# Side-chain requirements for a nanobody against ribonuclease VapC

The target was ribonuclease VapC from the Terrabacteria group, with the sequence: MRAVLDANVLVSSLLSRTGAPARLVELWLAGEFELVVCETLLEEVERTLAHSKIAARVSADDALEFVRVVRELAELVPDPTDPPQFPSADPGDDYLLALAARERTPLVSGDAHVLALADRLPILSPREFLDGVSA

The starting binder was a nanobody (VHH) with the sequence: QVQLQESGGGLVQAGGSLRLSCAVSGISLSTLFMYWYRQAPGKQRELVAIIFKGGISFYADSAKGRFTISRDNTKNTVYLQMDNLKPEDTAVYYCNARNGDSDYWGQGTQVTVSS

Predicted starting complex, target first:
């Protein structure tokens, strides 16, 4: 099984050891699913980890190492070149929608704008995806 | 020169415990991200646990709830506490350290769990 996790899911995995995001990263590291990423996603993760609120909780060294671990162990694919068929209300999410559509994978997100498309697209919350992988 | 030396392996009965150590020389542990891997005969090497420089840790599902990675920067050593061991935990256990593009491996320590 392959999946795309949005940037905030990946970042949240570093902020709490007990939440669904952290559990998903652990399952991915154990080989229970394949994490699909692109360079734009990794750059967004880096930018998000550099924000002052998050940098107070996750050191710059840990942030860079997490990105290196993801780049090395995840399936890195080219950035999408086409827009998504169903864009979200936030254009910043469009590349993730395009990536998941091209790769024919679920998109895992807690973002309300992305989840609003779940009736048309295979979009799951972190908890929903975790319940499916753990079953 | 940087060297990693694993120790603490051996033969143990199922349900038992072992504590593996990875002693690091030639560099401060505080500059490293540390990993434990294992490799059973005829299988690919698999990740067991990661500990980041700041102490954030992740575990493979096979290790979660039974194994604990920790670090002691004053002893320049990383540990893997393994509890409730099972025959399927039998493997050579390797520590791995990274600092930027540098990648260091120990020679491994054998863990054998008898039924």
């Amino acid at each position: 099984m392959r999946a795309v996790l949005d940037a905030n899911v990946l970042v949240s995995s570093l902020l709490s050891r007990t939440g669904a995001p952290a559990r998903l990263v652990e399952l991915w590291l154990a080989g229970e699913f394949e994490l699909v990423v692109c360079e734009t996603l990794l750059e967004e993760v880096e930018r998000t980890l550099a924000h002052s609120k998050i940098a107070a909780r996750v050191s710059a060294d840990d942030a860079l190492e997490f990105v290196r671990v993801v780049r090395e162990l995840a399936e890195l694919v080219p950035d999408p070149t086409d827009p998504p068929q169903f864009p979200s209300a936030d254009p910043g999410d469009d590349y993730l929608l395009a990536l998941a559509a091209r790769e024919r994978t679920p998109l895992v997100s807690g973002d309300a704008h992305v989840l609003a498309l779940a009736d048309r697209l295979p979009i799951l919350s972190p908890r929903e995806f975790l319940d499916g992988v753990s079953a | 020169q940087v060297q990693l030396q694993e120790s603490g392996g051996g033969l143990v009965q199922a349900g038992g415990s072992l504590r593996l150590s990875c002693a690091v020389s030639g560099i401060s542990l505080s500059t490293l991200f540390m990993y434990w891997y294992r490799q059973a005969p005829g299988k690919q090497r698999e990740l067991v646990a990661i500990i980041f420089k700041g102490g954030i840790s992740f575990y493979a599902d096979s290790a979660k709830g039974r194994f604990t990675i920790s670090r002691d920067n004053t002893k320049n050593t990383v540990y893997l506490q393994m509890d409730n061991l099972k025959p399927e935990d039998t493997a050579v256990y390797y520590c791995n350290a990274r600092n930027g593009d540098s990648d260091y491996w120990g020679q491994g320590t054998q863990v054998t769990v008898s039924s």

Residues are numbered sequentially along each chain, without an antibody numbering scheme. The site was largely helical, combining acidic target residues (Glu26, Asp61, Asp62, Glu65) with hydrophobic ones (Leu14, Leu29, Phe66), and the starting nanobody met it with all three CDRs and part of its framework. All structures and binding effects described here are computational predictions, not experimental findings. Each variant was compared with the reference, meaning the best design up to that point.

## CDR2 at the hydrophobic patch, and CDR3

Phe52Asp, in CDR2, was predicted to diminish binding. The phenylalanine had rested against target Asp62 and Phe66, whereas the variant could not be placed reliably. Losing an aromatic contact while bringing a negative charge toward Asp62 was the likely cause, and the starting design remained the reference.

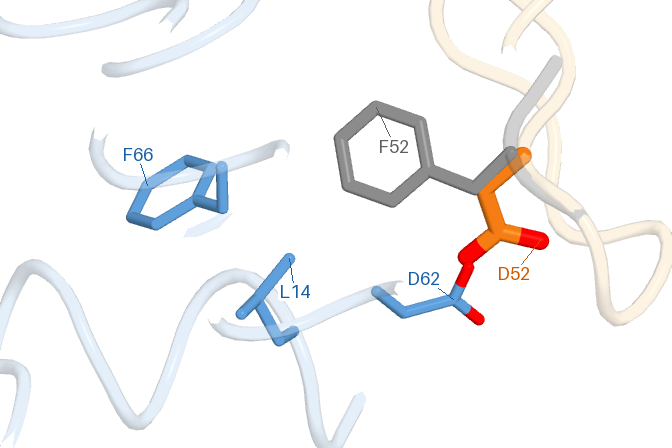
Phe52Asp is overlaid on the reference pose, with the old side chain in gray, the new one in orange and target Leu14, Asp62 and Phe66 in blue. Only one of the repeated predictions is pictured each time, with dashes for its possible hydrogen bonds; the text goes by what most predictions agree on, which may be fewer bonds.

With Phe58Leu in CDR2 and Arg98Tyr in CDR3, computed binding went up sharply. Phe58 had touched target Leu14, Val25, Glu26 and Leu29, while the smaller leucine lay against Leu14 and Phe66. Position 98 exchanged a salt bridge with target Glu72 for packing against Glu65 and Arg68, whose long side chains offer a surface for a ring. Elsewhere, binder Tyr35 gained a hydrogen bond to target Arg68, and binder Ile50 and Ala60 reached target Val69 and Leu29, respectively. These changes suggested a better-seated nanobody, although neither replacement could be credited alone. Both were carried into the new reference.

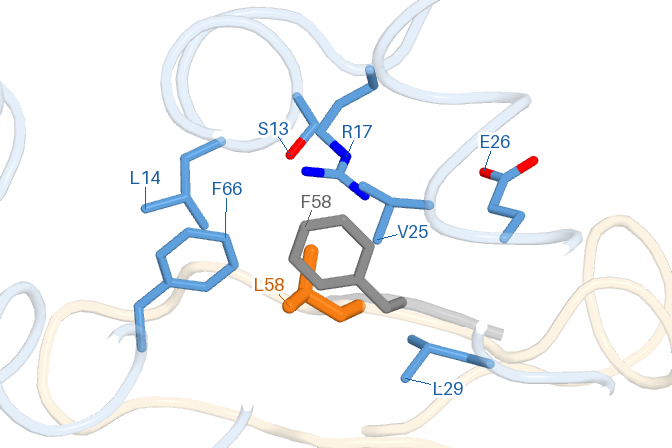
Phe58Leu is shown near target Leu14, Val25, Glu26, Leu29 and Phe66.

Leu58Trp was predicted to be very harmful. The leucine's contacts with target Leu14 and Phe66 gave way to an uncertain binding mode. The indole may have been too bulky for this patch, and leucine was retained.

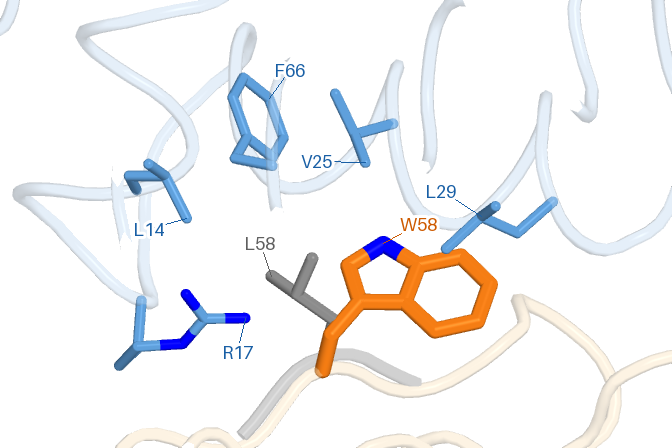
Leu58Trp is superimposed on the reference pose beside target Leu14, Leu29 and Phe66.

## CDR1 and the CDR2 turn

Combining Tyr35Val in CDR1 with Ile56Arg in CDR2 sent computed binding far down. In the reference, Tyr35 hydrogen-bonded to target Glu65 and Arg68 and leaned on Val69, while Ile56 touched target Val58. No dependable complex emerged for the variant. Valine cannot supply those hydrogen bonds, and arginine places a charge at a nonpolar contact, so either replacement could have been responsible. Neither was kept.

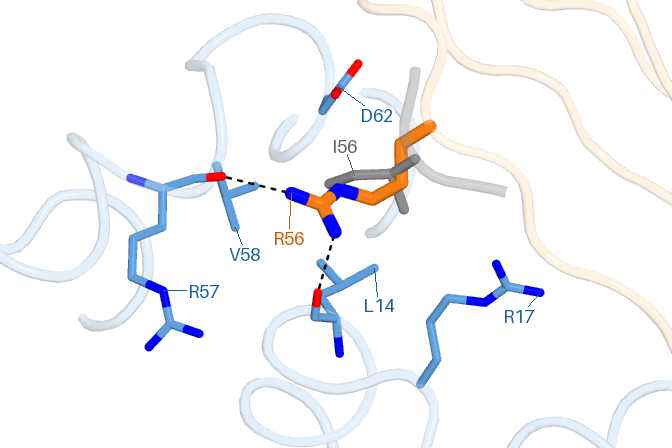
Ile56Arg appears with target Leu14, Arg17, Arg57, Val58 and Asp62.

Tyr35Trp together with Gly54Phe, in CDR2, was predicted to diminish binding greatly. The backbone of Gly54 had hydrogen-bonded to target Asp62, and Tyr35 had linked target Glu65 and Arg68. The variant's position on the target was unresolved. Loss of the tyrosine hydroxyl and crowding at the turn were both plausible causes, and the pair was discarded.

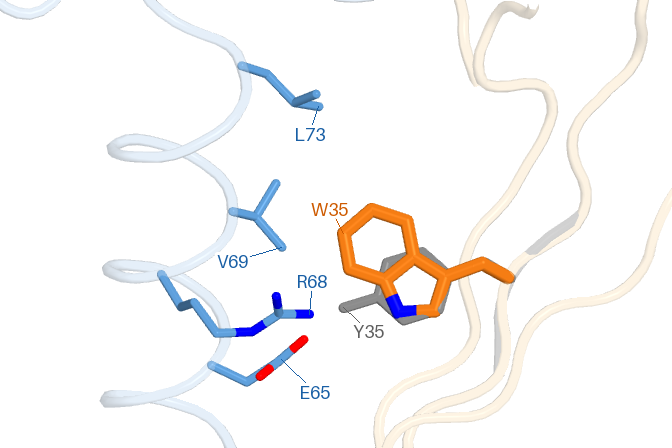
Tyr35Trp is laid over the reference pose near target Glu65, Arg68, Val69 and Leu73.

Phe33His, in CDR1, was predicted to boost binding, and this variant became the reference. Phenylalanine had contacted target Asp61, Asp62 and Glu65. Histidine kept the contacts with Asp61 and Glu65, and binder Lys53 now packed against target Asp61 in addition to forming a salt bridge with it. A smaller, polar ring probably suited this cluster of carboxylates better than a purely hydrophobic one.

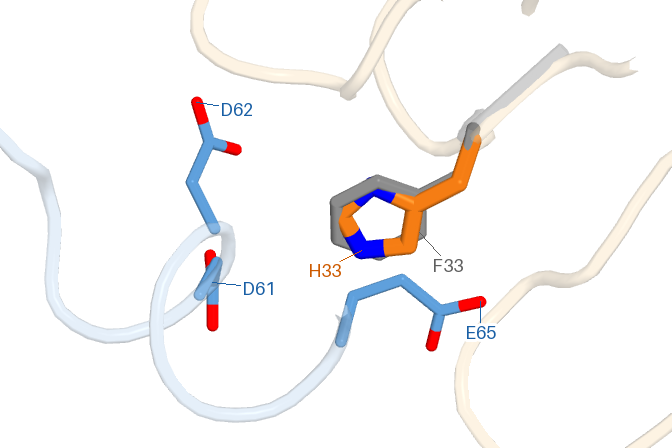
Phe33His is shown facing target Asp61, Asp62 and Glu65.

Computed binding went down when Lys53Ile and Gly54Ser were introduced together in CDR2. Position 53 lost its salt bridge and packing with target Asp61, making a backbone hydrogen bond to Asp62 instead. Ser54 preserved the backbone bond to target Asp62 and added another hydrogen bond to it, and binder His33 also gained contact with that residue. These additions apparently did not offset the lost charge pair, although the serine may have carried its own cost. The reference was unchanged.

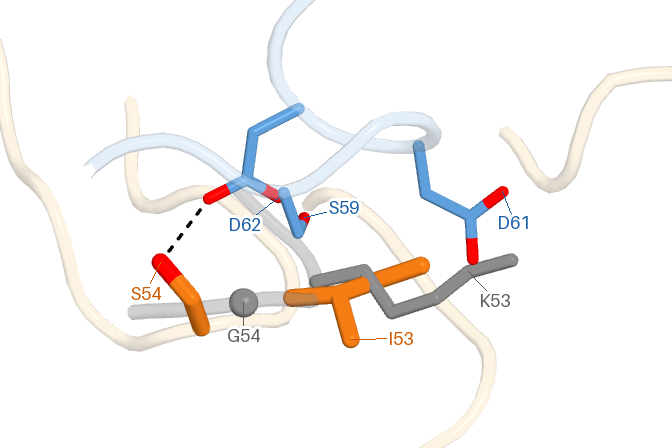
Lys53Ile and Gly54Ser are drawn with target Ser59, Asp61 and Asp62.

## Contacts around target Asp62 and Phe66

The CDR2 pair Phe52Ile and Leu58Pro was predicted to be severely harmful and was not retained. Both original residues had touched target Phe66, with Phe52 also covering Asp62 and Glu65 and Leu58 reaching Leu14. The variant had no well-defined placement. Isoleucine lacks the flat face of a ring, and proline can distort a strand, but their effects could not be separated.

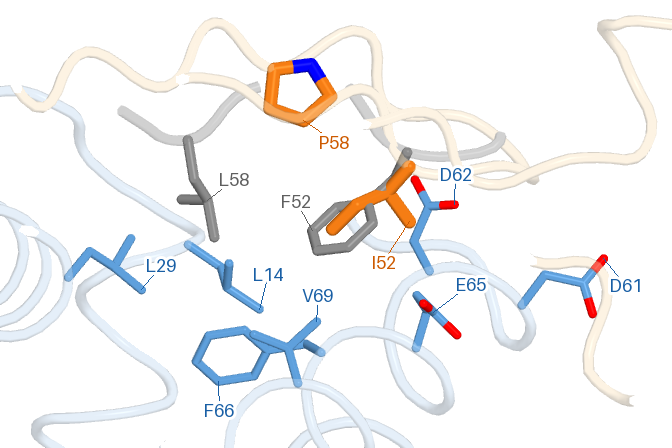
Phe52Ile and Leu58Pro are overlaid on the reference pose with target Leu14, Asp62, Glu65 and Phe66.

Phe52Ser alone caused a large fall in computed binding. Where the ring had spanned target Asp62, Glu65 and Phe66, no trustworthy contacts could be assigned to serine. Because serine is uncharged, the result suggested that losing the ring's packing surface was damaging even without electrostatic repulsion. Phe52 stayed.

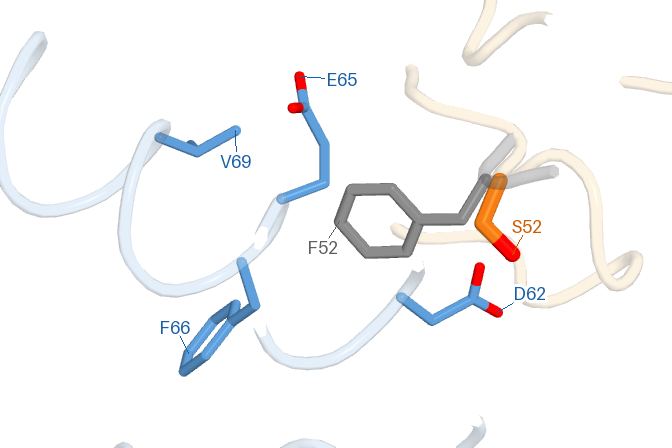
Phe52Ser is set on the reference pose beside target Asp62, Glu65, Phe66 and Val69.

Gly54Leu was predicted to diminish binding markedly, so glycine was kept. The backbone hydrogen bond to target Asp62 could no longer be assessed, because the modelled complex was unreliable. The turn may approach the target too closely for a large side chain, or may need a conformation that glycine adopts more easily.

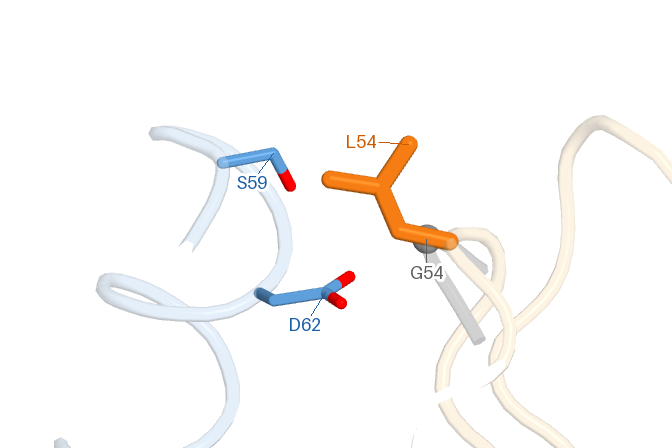
Gly54Leu is superimposed on the reference pose near target Ser59 and Asp62.

For His33Tyr in CDR1 with Gly54Ser, computed binding went down. Histidine had packed against target Asp61 and Glu65. Tyrosine lay against Asp62 and Glu65 and hydrogen-bonded to the backbones of Asp61 and Asp62 and to the Asp62 side chain. Ser54 also bonded to Asp62, though no longer through its backbone. Meanwhile, binder Lys53 and Ile56 lost their packing against target Asp61 and Val58, respectively. The extra hydrogen bonds thus seemed to come at the expense of the CDR2 fit, and neither replacement was adopted.

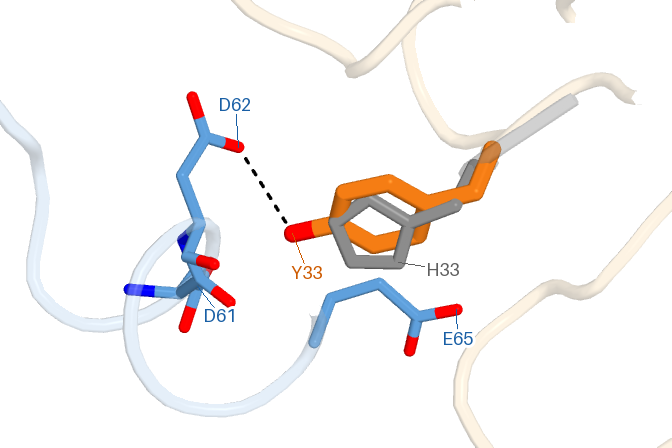
His33Tyr is shown alongside target Asp61, Asp62 and Glu65.

Gly54Met was predicted to be strongly harmful and was dropped. In place of a turn held to target Asp62 by its backbone, the prediction gave no settled arrangement. Since flexible, unbranched methionine behaved like leucine, side-chain bulk was a likelier obstacle than branching.

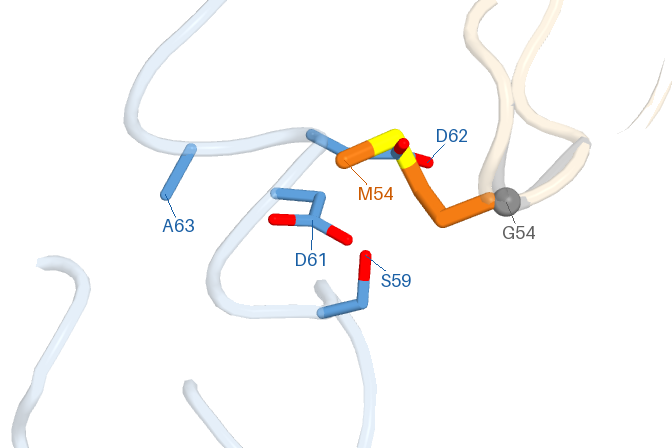
Gly54Met is laid over the reference pose with target Ser59, Asp61, Asp62 and Ala63.

## The helical face from target Glu65 to Val69

Computed binding dropped steeply with Phe52Ala, leaving the reference in place. A methyl group could hardly cover target Asp62, Glu65 and Phe66 as the ring had, and the variant could not be positioned with confidence. Nonpolar character without sufficient size therefore appeared inadequate at this CDR2 position.

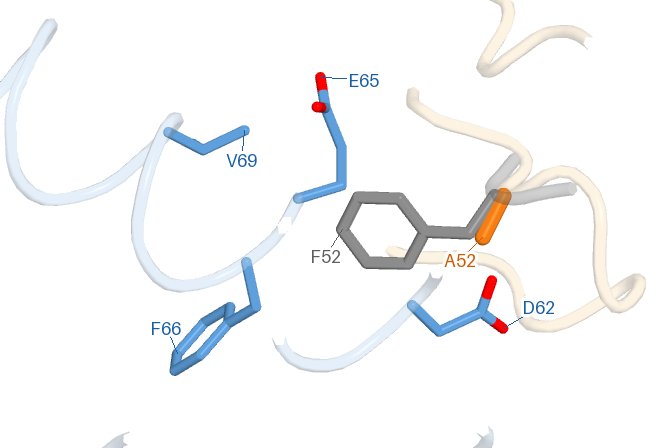
Phe52Ala is overlaid on the reference pose near target Asp62, Glu65, Phe66 and Val69.

In CDR3, Tyr98Glu was predicted to diminish binding greatly. Tyrosine had lain against both target Glu65 and Arg68, whereas glutamate touched only Arg68 and formed no salt bridge with it. Reduced packing and a negative charge near Glu65 probably explained the loss, and tyrosine was retained.

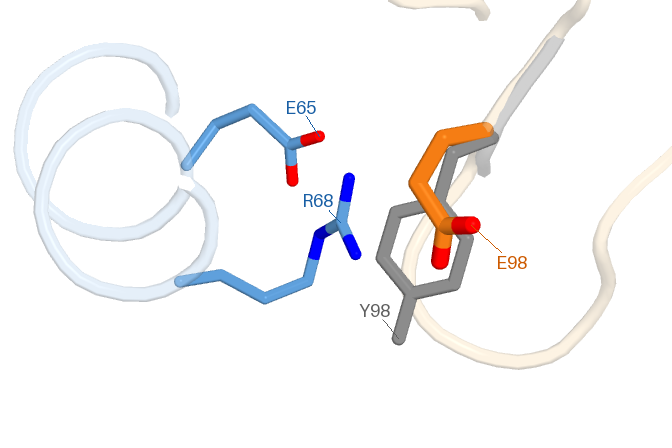
Tyr98Glu is drawn with target Glu65 and Arg68.

Ile50Met with Phe52Leu, both in CDR2, was predicted to be harmful. Methionine only grazed target Val69, against which isoleucine had packed, and Leu52 kept target Asp62 and Glu65 but lost Phe66. Binder Tyr35 gained packing against target Glu65, and the backbone of binder Gly55 hydrogen-bonded to Asp62. Weaker hydrophobic contact at one or both replaced positions presumably outweighed these gains, and the pair was not carried forward.

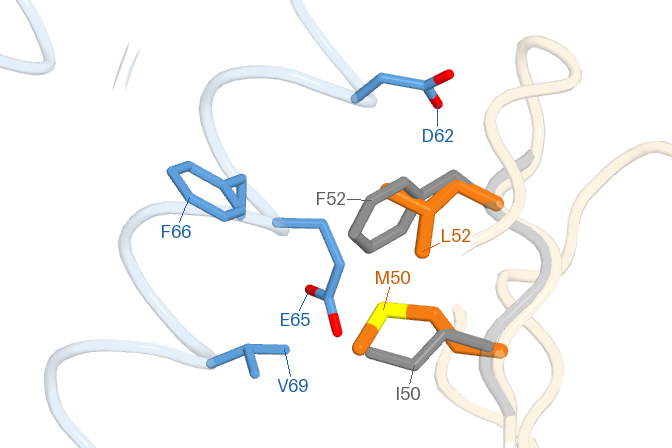
Ile50Met and Phe52Leu appear with target Asp62, Glu65, Phe66 and Val69.

## The interface as a whole

The best design carried Phe33His, Phe58Leu and Arg98Tyr. Its predicted binding was far better than that of the starting nanobody, and its interface was modelled with confidence.

Its sequence was: QVQLQESGGGLVQAGGSLRLSCAVSGISLSTLHMYWYRQAPGKQRELVAIIFKGGISLYADSAKGRFTISRDNTKNTVYLQMDNLKPEDTAVYYCNAYNGDSDYWGQGTQVTVSS

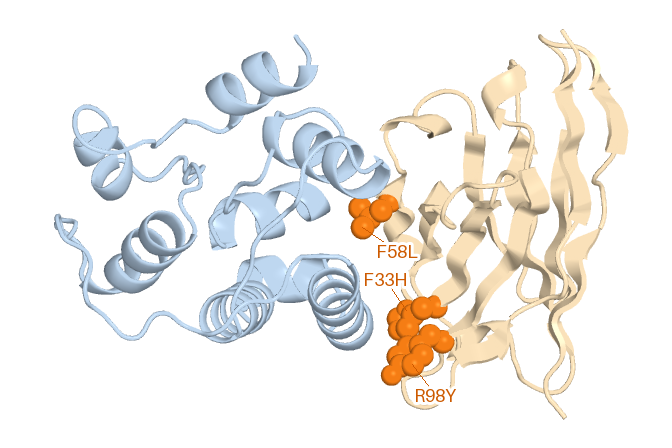
The whole final complex is shown with the target in pale blue, the binder in pale orange and the side chains that differ from the start as orange spheres.

The predictions favored a binder that matched both the acidic and the hydrophobic parts of the site. Against target Asp61, Asp62 and Glu65, this meant a compact polar ring at binder position 33, a positive lysine at 53 and glycine at 54. Around target Leu14, Phe66 and Val69, it meant phenylalanine at 52 with aliphatic side chains at 50 and 58, while binder Ile56 covered target Val58. Tyrosines at 35 and 98 engaged target Glu65 and Arg68. The preferences at 35, 50, 53 and 56 were less certain, since they rested on paired replacements. Framework Leu47, Ala60, Asp61 and Lys64 contacted the target between Arg23 and Ala30 but were never varied.

The predictions disfavored small or acidic residues at 52, bulky side chains at 54, tryptophan at 58 and glutamate at 98. They also argued against accepting extra hydrogen bonds at the price of existing packing or a salt bridge.